The surface covered by this nanobody was a helix and the neighbouring β-strands of subtilisin-chymotrypsin inhibitor-2A from Aegilops tauschii, a hydrophobic patch edged with polar side chains. CDR2 lay against the helix, while CDR3 paired with a strand.

Target sequence: MSTGKTSWPELVGTQTNPGLVIINHDRPDLQIVLLQVGTTVSPPGYHAERVAVFFDEQTGLIAAVPAVG

Starting nanobody: QVQLVESGGGLVQTGGSLRLSCAASGRTDSIKLMGWFRQAPGKEREFVSSIVWRGGIIFYANSVKGRFTISRDNAKNTVYLQMNSLKAEDTAVYYCAADSSPLPVLNGAENYDYWGQGTQVTVSS

Folding the sequences together gives this model.
Amino acid sequence: MSTGKTSWPELVGTQTNPGLVIINHDRPDLQIVLLQVGTTVSPPGYHAERVAVFFDEQTGLIAAVPAVG
Amino acid sequence: QVQLVESGGGLVQTGGSLRLSCAASGRTDSIKLMGWFRQAPGKEREFVSSIVWRGGIIFYANSVKGRFTISRDNAKNTVYLQMNSLKAEDTAVYYCAADSSPLPVLNGAENYDYWGQGTQVTVSS
Repeated sequence: MSTGKTSWPELVGTQTNPGLVIINHDRPDLQIVLLQVGTTVSPPGYHAERVAVFFDEQTGLIAAVPAVG
Repeated sequence: QVQLVESGGGLVQTGGSLRLSCAASGRTDSIKLMGWFRQAPGKEREFVSSIVWRGGIIFYANSVKGRFTISRDNAKNTVYLQMNSLKAEDTAVYYCAADSSPLPVLNGAENYDYWGQGTQVTVSS
């Protein structure tokens, strides 16, 4: 059971691929949803089993705080 | 309709290498994500690796990170899995999968729309 980290504010503005490695290391139990910033939205509702990662495909950078839900 | 065909499986000794290929055909313009899963006898299908079609984002399961490399050839609509330093626990049927949904879940098997038939990889000690 993971009761660990639910938010990765330190990853904003960092490269997406290394960021995914960090999230997976911290929370290997989570499903990772990868979304393009500004063109997609998180699915409705809270989902404890997933982390939404918004990235900017033009820069390759994480563009919003990755968070569980 | 998308069709996926895996190839490259086989028998290899511990420490050896194999390269799997997955060729996509049909309506491939809708694919957002491709990945590899594997299933050993008596176990659930497990995530191995995925690649996002745009942006070059890749992701690996912890059990294969550093040993397996996923890559693609857009001109051929083909994804590859280079498997190095193979171990007995890598023995499984390897499945290629593709997802065209608007919500790409990188590591969740239930979210992939299309599946290949599988290719057997057997690692002997």

Numbering runs sequentially along each chain and follows no antibody scheme. Plausible as they may be, all the structures and binding effects here were computed, not measured. Each round edited the current lead, meaning the best nanobody so far, and was compared with it.

Round 1 paired Ile57→Leu in CDR2 with Glu110→Asn in CDR3, and computed binding went down sharply. Ile57 had rested against target Thr16, Leu34 and Phe55, while Glu110 had hydrogen-bonded to target Gln31. The variant could not be placed reliably, so the damage could not be traced to either site.

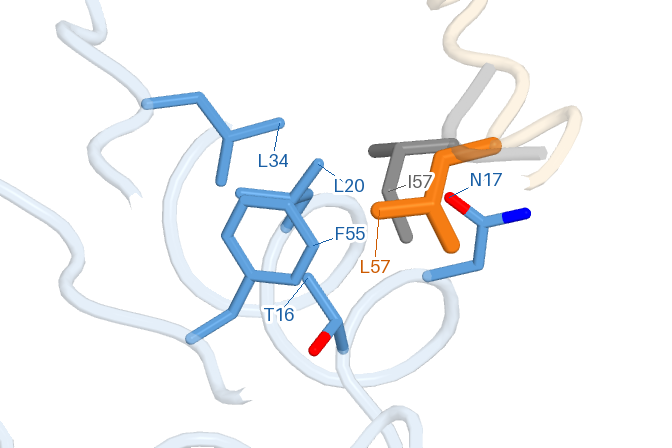
Ile57→Leu is shown near target Thr16, Leu34 and Phe55, with the old side chain gray, the new one orange and target residues blue. Dashes in these pictures mark polar contacts in a single prediction; the description keeps to bonds found in a majority of the models.

In round 2, Arg54→Glu and Gly56→Asn in CDR2, with Val105→Thr in CDR3, scored below the current lead. Arg54's salt bridge to target Glu57 gave way to two neighbouring negative charges, a likely penalty. Asn56, like the glycine, only grazed target Asn17. Thr105 still met target Gln31 and added Val33, which binder Leu103 stopped touching.

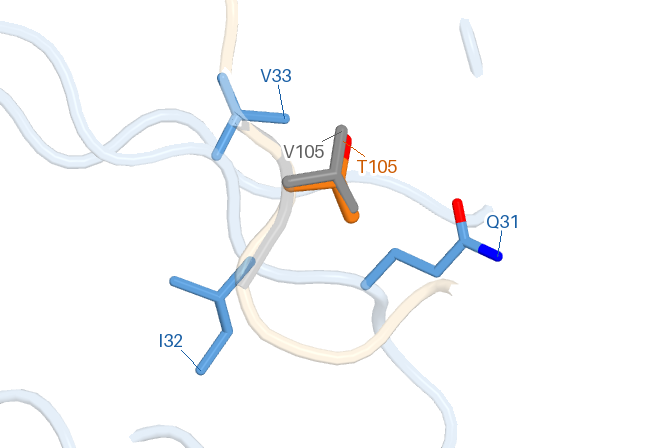
Val105→Thr is shown beside target Gln31, Ile32 and Val33.

Round 3 tried Phe59→Leu in CDR2 and Asn111→Thr in CDR3, leaving computed binding about level. Leucine kept the ring's contacts with target Asn24 and Ile32 but lost Leu20; neither residue at 111 engaged the target steadily. Binder Tyr60 gained a backbone hydrogen bond to Asn24 and Leu103 lost target Val33, so gains may have offset losses. Neither edit was kept.

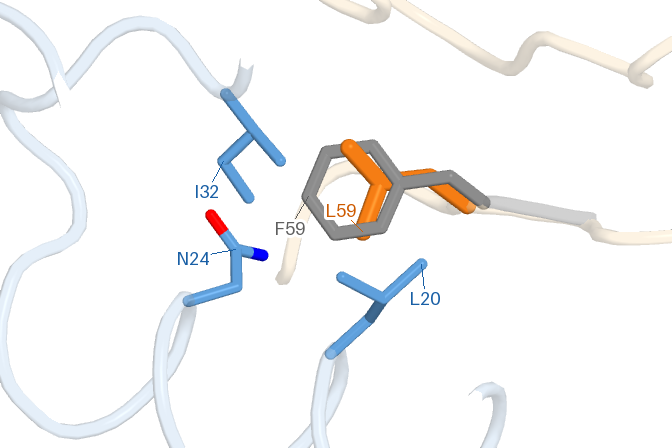
Phe59→Leu is shown with target Leu20, Asn24 and Ile32.

With Ile58→Pro in CDR2 and Leu103→Ile in CDR3, round 4 scored far below the current lead. Ile58's backbone had hydrogen-bonded to target Asn17, and Leu103 had covered target Val33 and Leu35. Proline lacks an amide hydrogen and restricts the backbone, which may have disturbed that bond, but there was no dependable complex to inspect.

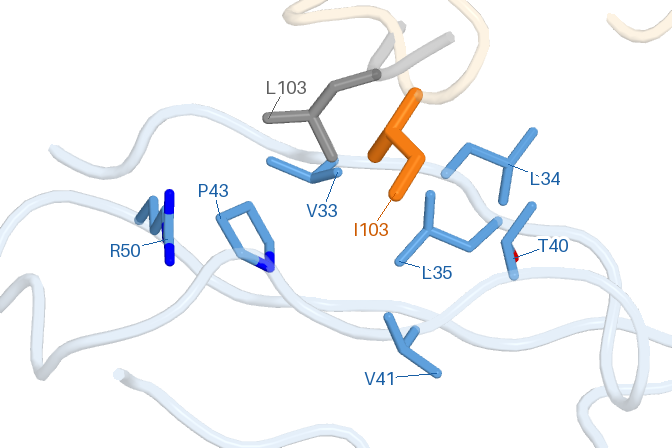
Leu103→Ile, laid onto the earlier design's pose, is shown near target Val33, Leu34 and Leu35.

Round 5 combined Pro104→Phe, Val105→Tyr and Asn107→Asp in CDR3, and computed binding went down. Pro104 had paired backbones with target Leu34, Val105 had touched target Gln31, and Asn107 had bonded to the target backbone at Leu30 and Ile32. Aspartate cannot donate hydrogen bonds as asparagine does, a possible cause, though the new arrangement was uncertain.

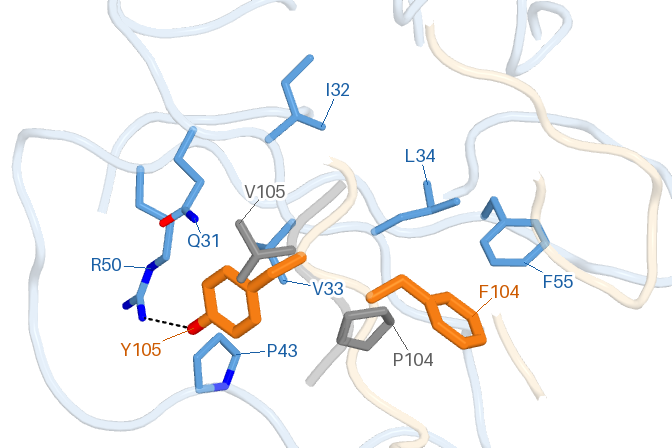
Pro104→Phe and Val105→Tyr are shown along target Gln31 to Leu34, with Phe55.

Val105→Tyr returned in round 6 alongside Leu106→Met, and the pair scored far below the current lead. Leu106 had served twice over, pairing its backbone with target Ile32 and setting its side chain against Ile32 and Leu34. No trustworthy placement emerged, so the bulky tyrosine and flexible methionine both remained suspects.

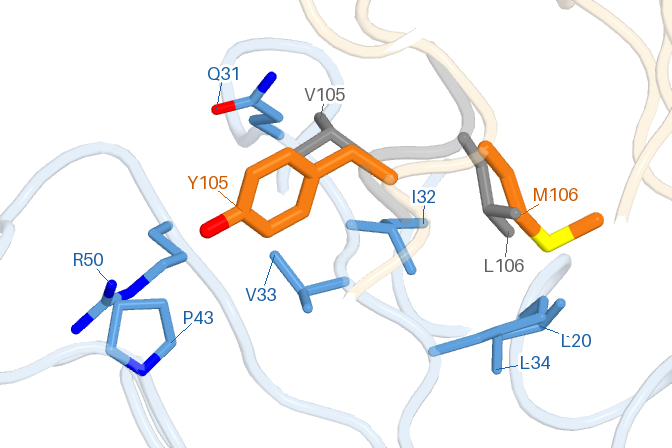
Val105→Tyr and Leu106→Met are shown with target Leu20 and Gln31 to Leu34.

Round 7's Pro104→Ile and Leu106→Phe sent computed binding steeply down. Both original residues had made main-chain hydrogen bonds with the target strand, at Leu34 and Ile32 respectively. Larger side chains might have upset that pairing, but the modelled complex was too uncertain to tell.

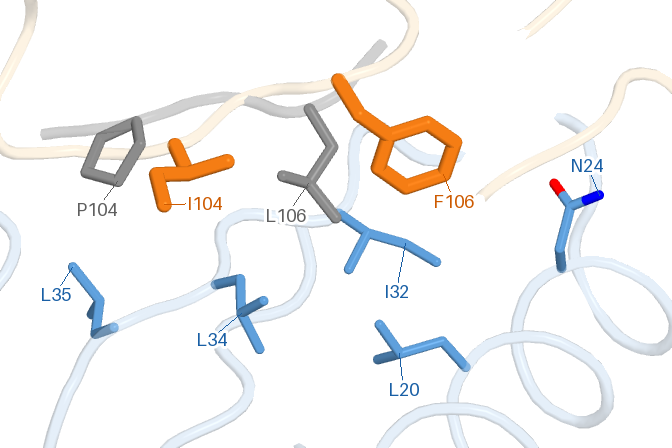
Pro104→Ile and Leu106→Phe are shown near target Leu20, Ile32 and Leu34.

Round 8 brought Gly56→Thr and Glu110→Asp, and scored above the current lead. Thr56 made a backbone hydrogen bond to target Asn17, which glycine had only brushed, and binder Leu106 reached target Leu20. These gains apparently outweighed two losses: the shorter Asp110 no longer bonded to target Gln31, and binder Arg54 lost its salt bridge. Both edits were carried forward.

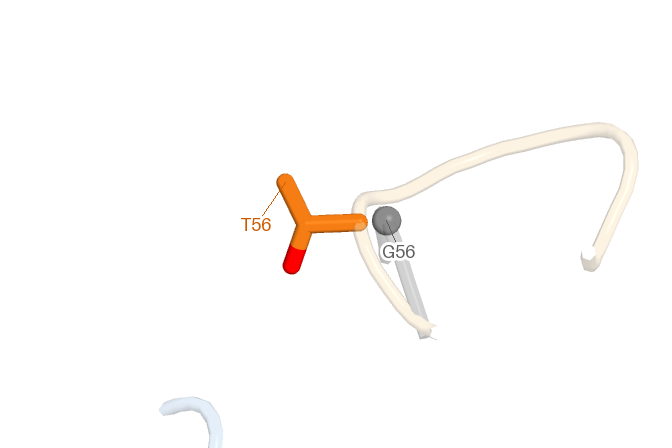
Gly56→Thr is shown with no target residue close enough to be drawn.

In round 9, Ile58→His and Val105→Glu took computed binding far down. The old residues had contacted target Asn17 and Gln31 respectively, and the new ones could not be located with confidence. Burying a charge beside a largely hydrophobic strand could be costly, although the histidine may have mattered as much.

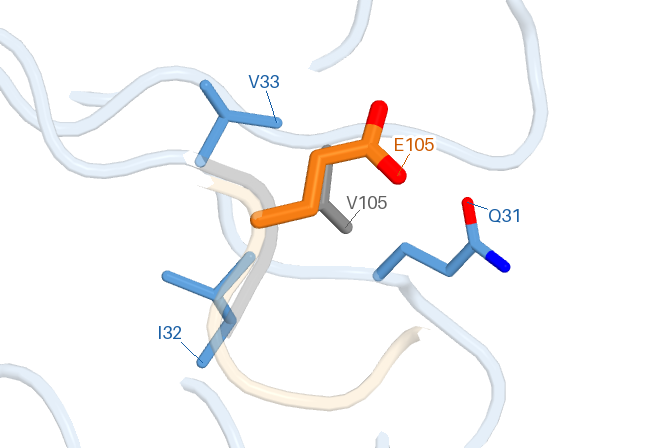
Val105→Glu is shown beside target Gln31, Ile32 and Val33.

Round 10 combined Lys32→Thr in CDR1 with Pro104→Met and Gly108→Ala in CDR3, and computed binding went up sharply. Met104 preserved the backbone pairing with target Leu34 and added packing against Leu34 and Phe55, a hydrophobic surface suited to its pliable side chain. Ala108 settled against target Gln31, which glycine had scarcely reached. Binder position 32 made no steady contact either way, and Leu106 lost target Leu20. The added packing seemed the likeliest explanation, though no edit was tested alone. All three were kept.

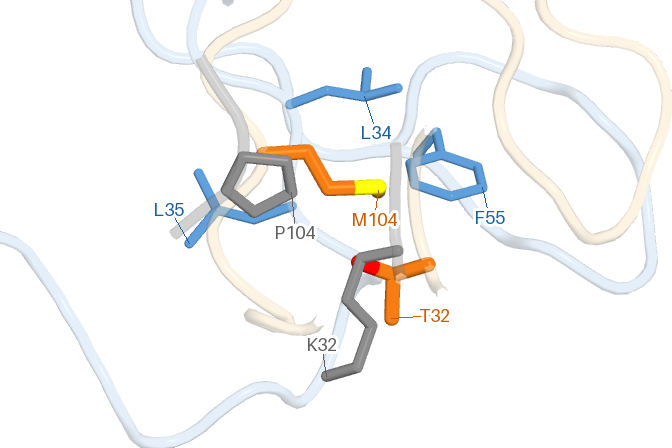
Pro104→Met and Lys32→Thr are shown with target Leu34, Leu35 and Phe55.

Val52→Ile and Phe59→Gln, both in CDR2, scored far below the current lead in round 11. Val52 had only skimmed target Leu34, whereas Phe59 had lain against target Leu20, Asn24 and Ile32. Since leucine had been tolerated at 59, glutamine's polarity was a plausible problem, but without a reliable structure, crowding at 52 could not be excluded.

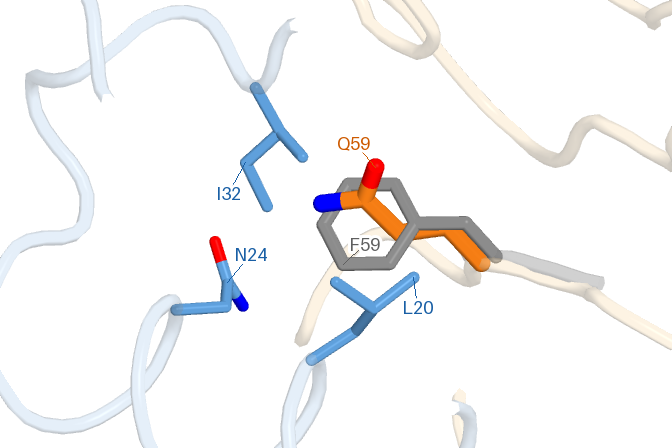
Phe59→Gln is shown with target Leu20, Asn24 and Ile32.

Round 12 made Ile58→Ala and Leu103→Gly, and computed binding went down. Ala58 retained the backbone bond to target Asn17. Gly103 gave up leucine's packing on target Val33 and Leu35, merely grazing Leu34 and Leu35. Removing the side chain altogether may also have loosened the loop.

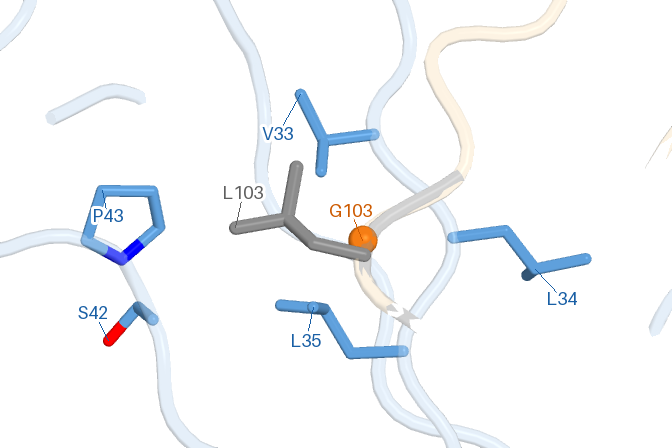
Leu103→Gly is shown near target Val33, Leu34 and Leu35.

In round 13, Thr56→Ala with Ile57→Leu scored far below the current lead. Ala56 lost the backbone bond to target Asn17, while Leu57 kept target Thr16 and Phe55 but lost Leu34. Leucine at 57 had now featured in two large drops, suggesting that isoleucine's branching fitted this patch better, though neither round isolated it.

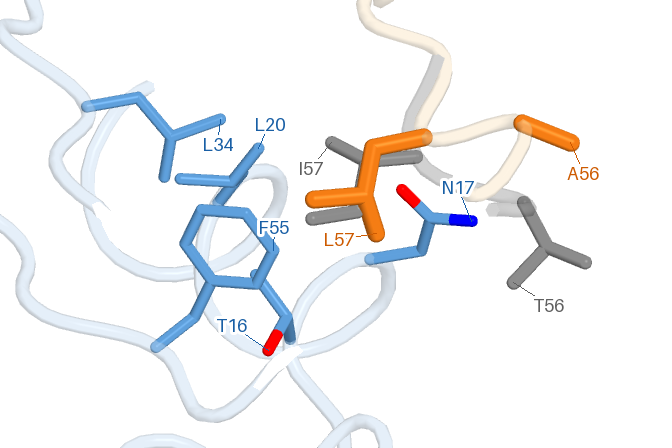
Ile57→Leu and Thr56→Ala are shown with target Thr16, Asn17, Leu34 and Phe55.

Round 14 paired Met34→Val in CDR1 with Leu103→Ala, and computed binding went up. Binder position 34 had no steady target contact before or after. Ala103 held target Leu35 but released Val33, and binder Val105 lost target Gln31. These contacts did not explain the gain. Both edits joined the current lead.

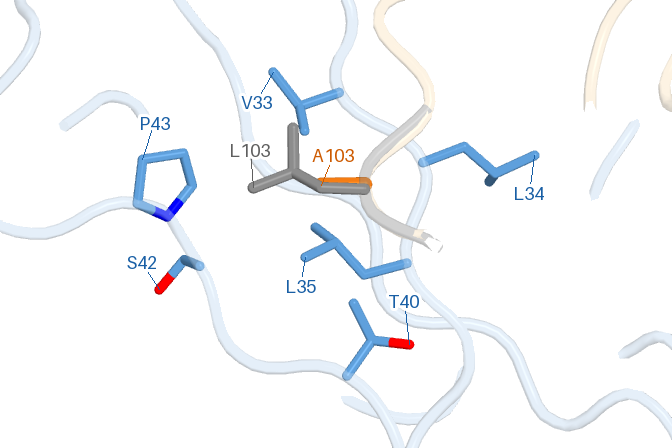
Leu103→Ala is shown near target Val33, Leu34 and Leu35.

After Ile58→Thr and Asp110→Glu in round 15, computed binding was essentially unchanged. Thr58 maintained the backbone bond to target Asn17, and Glu110 recovered its hydrogen bond to target Gln31. As in round 8, that side-chain bond appeared to count for little. The edits were not retained.

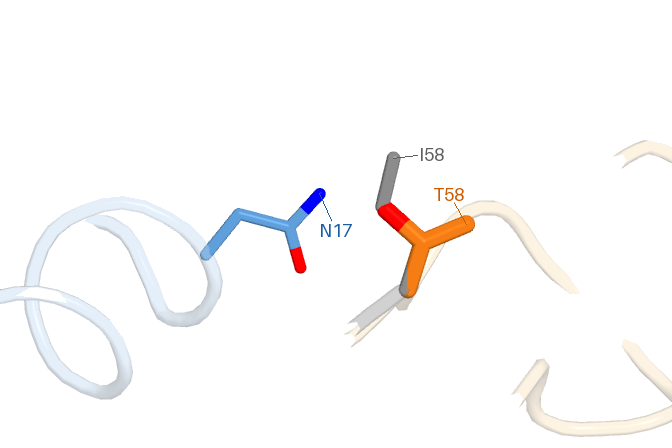
Ile58→Thr is shown beside target Asn17.

Round 16's Ala103→Tyr and Val105→Pro scored far below the current lead. Tyr103 kept target Leu35, added Val33 and Pro43, and hydrogen-bonded to target Arg50. Pro105, however, only brushed target Ile32 and Val33, where valine had packed against Val33. Proline may have strained the strand-pairing segment; in any case, tyrosine's extra contacts did not rescue the pair.

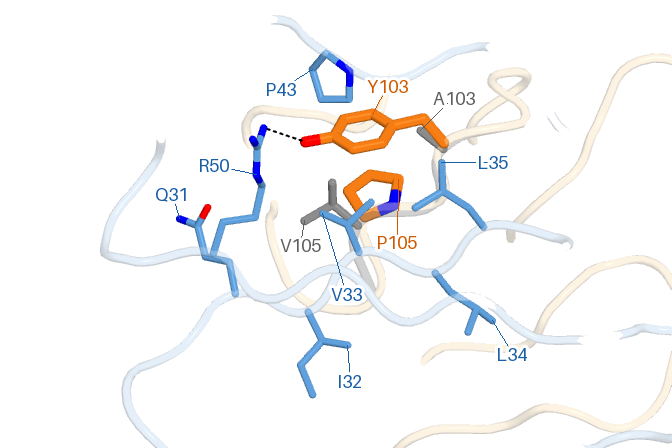
Ala103→Tyr and Val105→Pro are shown with target Ile32, Val33, Leu35, Pro43 and Arg50.

In round 17, Thr56→Arg and Asn107→His drove computed binding far down. Arg56 kept the backbone bond to target Asn17. His107 still bonded to target Leu30 and touched Gln31 but lost the bond to Ile32, and binder Ala108 came away from Gln31. The ring probably could not bridge the target backbone as asparagine's compact amide had.

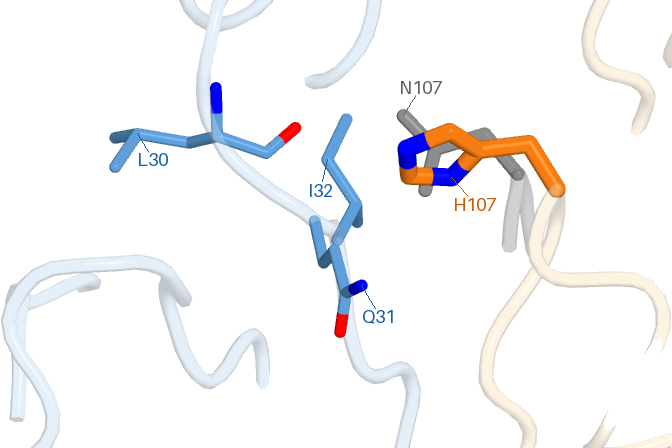
Asn107→His is shown with target Leu30, Gln31 and Ile32.

The best design came from round 14 and carried Lys32→Thr, Met34→Val, Gly56→Thr, Leu103→Ala, Pro104→Met, Gly108→Ala and Glu110→Asp. It scored far above the starting nanobody, and its interface was predicted with confidence.

Final nanobody: QVQLVESGGGLVQTGGSLRLSCAASGRTDSITLVGWFRQAPGKEREFVSSIVWRGTIIFYANSVKGRFTISRDNAKNTVYLQMNSLKAEDTAVYYCAADSSPAMVLNAADNYDYWGQGTQVTVSS

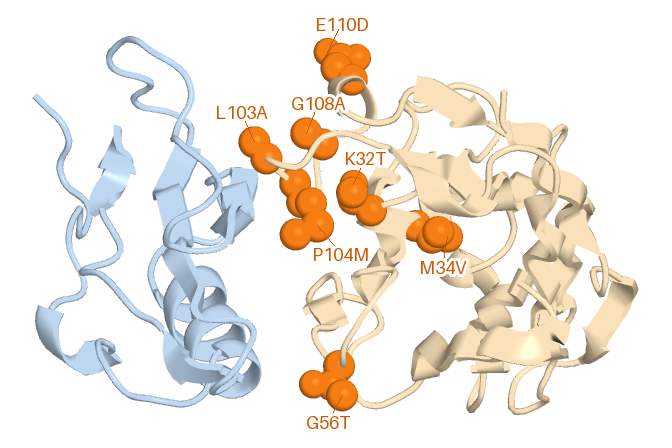
The whole final complex is shown with the target pale blue, the binder pale orange and side chains that differ from the start as orange spheres.

Overall, the predictions favored a CDR3 that paired its backbone with target Leu34 and Ile32 through binder positions 104 and 106, with methionine and leucine covering the adjacent hydrophobic surface. Around these they favored alanine at 103 and 108, valine at 105, and asparagine at 107 to bridge the target backbone. In CDR2 they favored isoleucine at 57 against target Thr16, Leu34 and Phe55, a hydrophobic residue at 59 against the helix, and backbone bonds from Thr56 and position 58 to target Asn17. The binder's salt bridge at 54 and hydrogen bond at 110 looked dispensable.

Because edits always came in groups, the warnings are tentative. The predictions argued against leucine at binder position 57, proline at 58 or 105, a polar residue at 59, glycine at 103, bulk or charge at 105, an acid facing target Glu57, and replacing the binder's Leu106 or Asn107.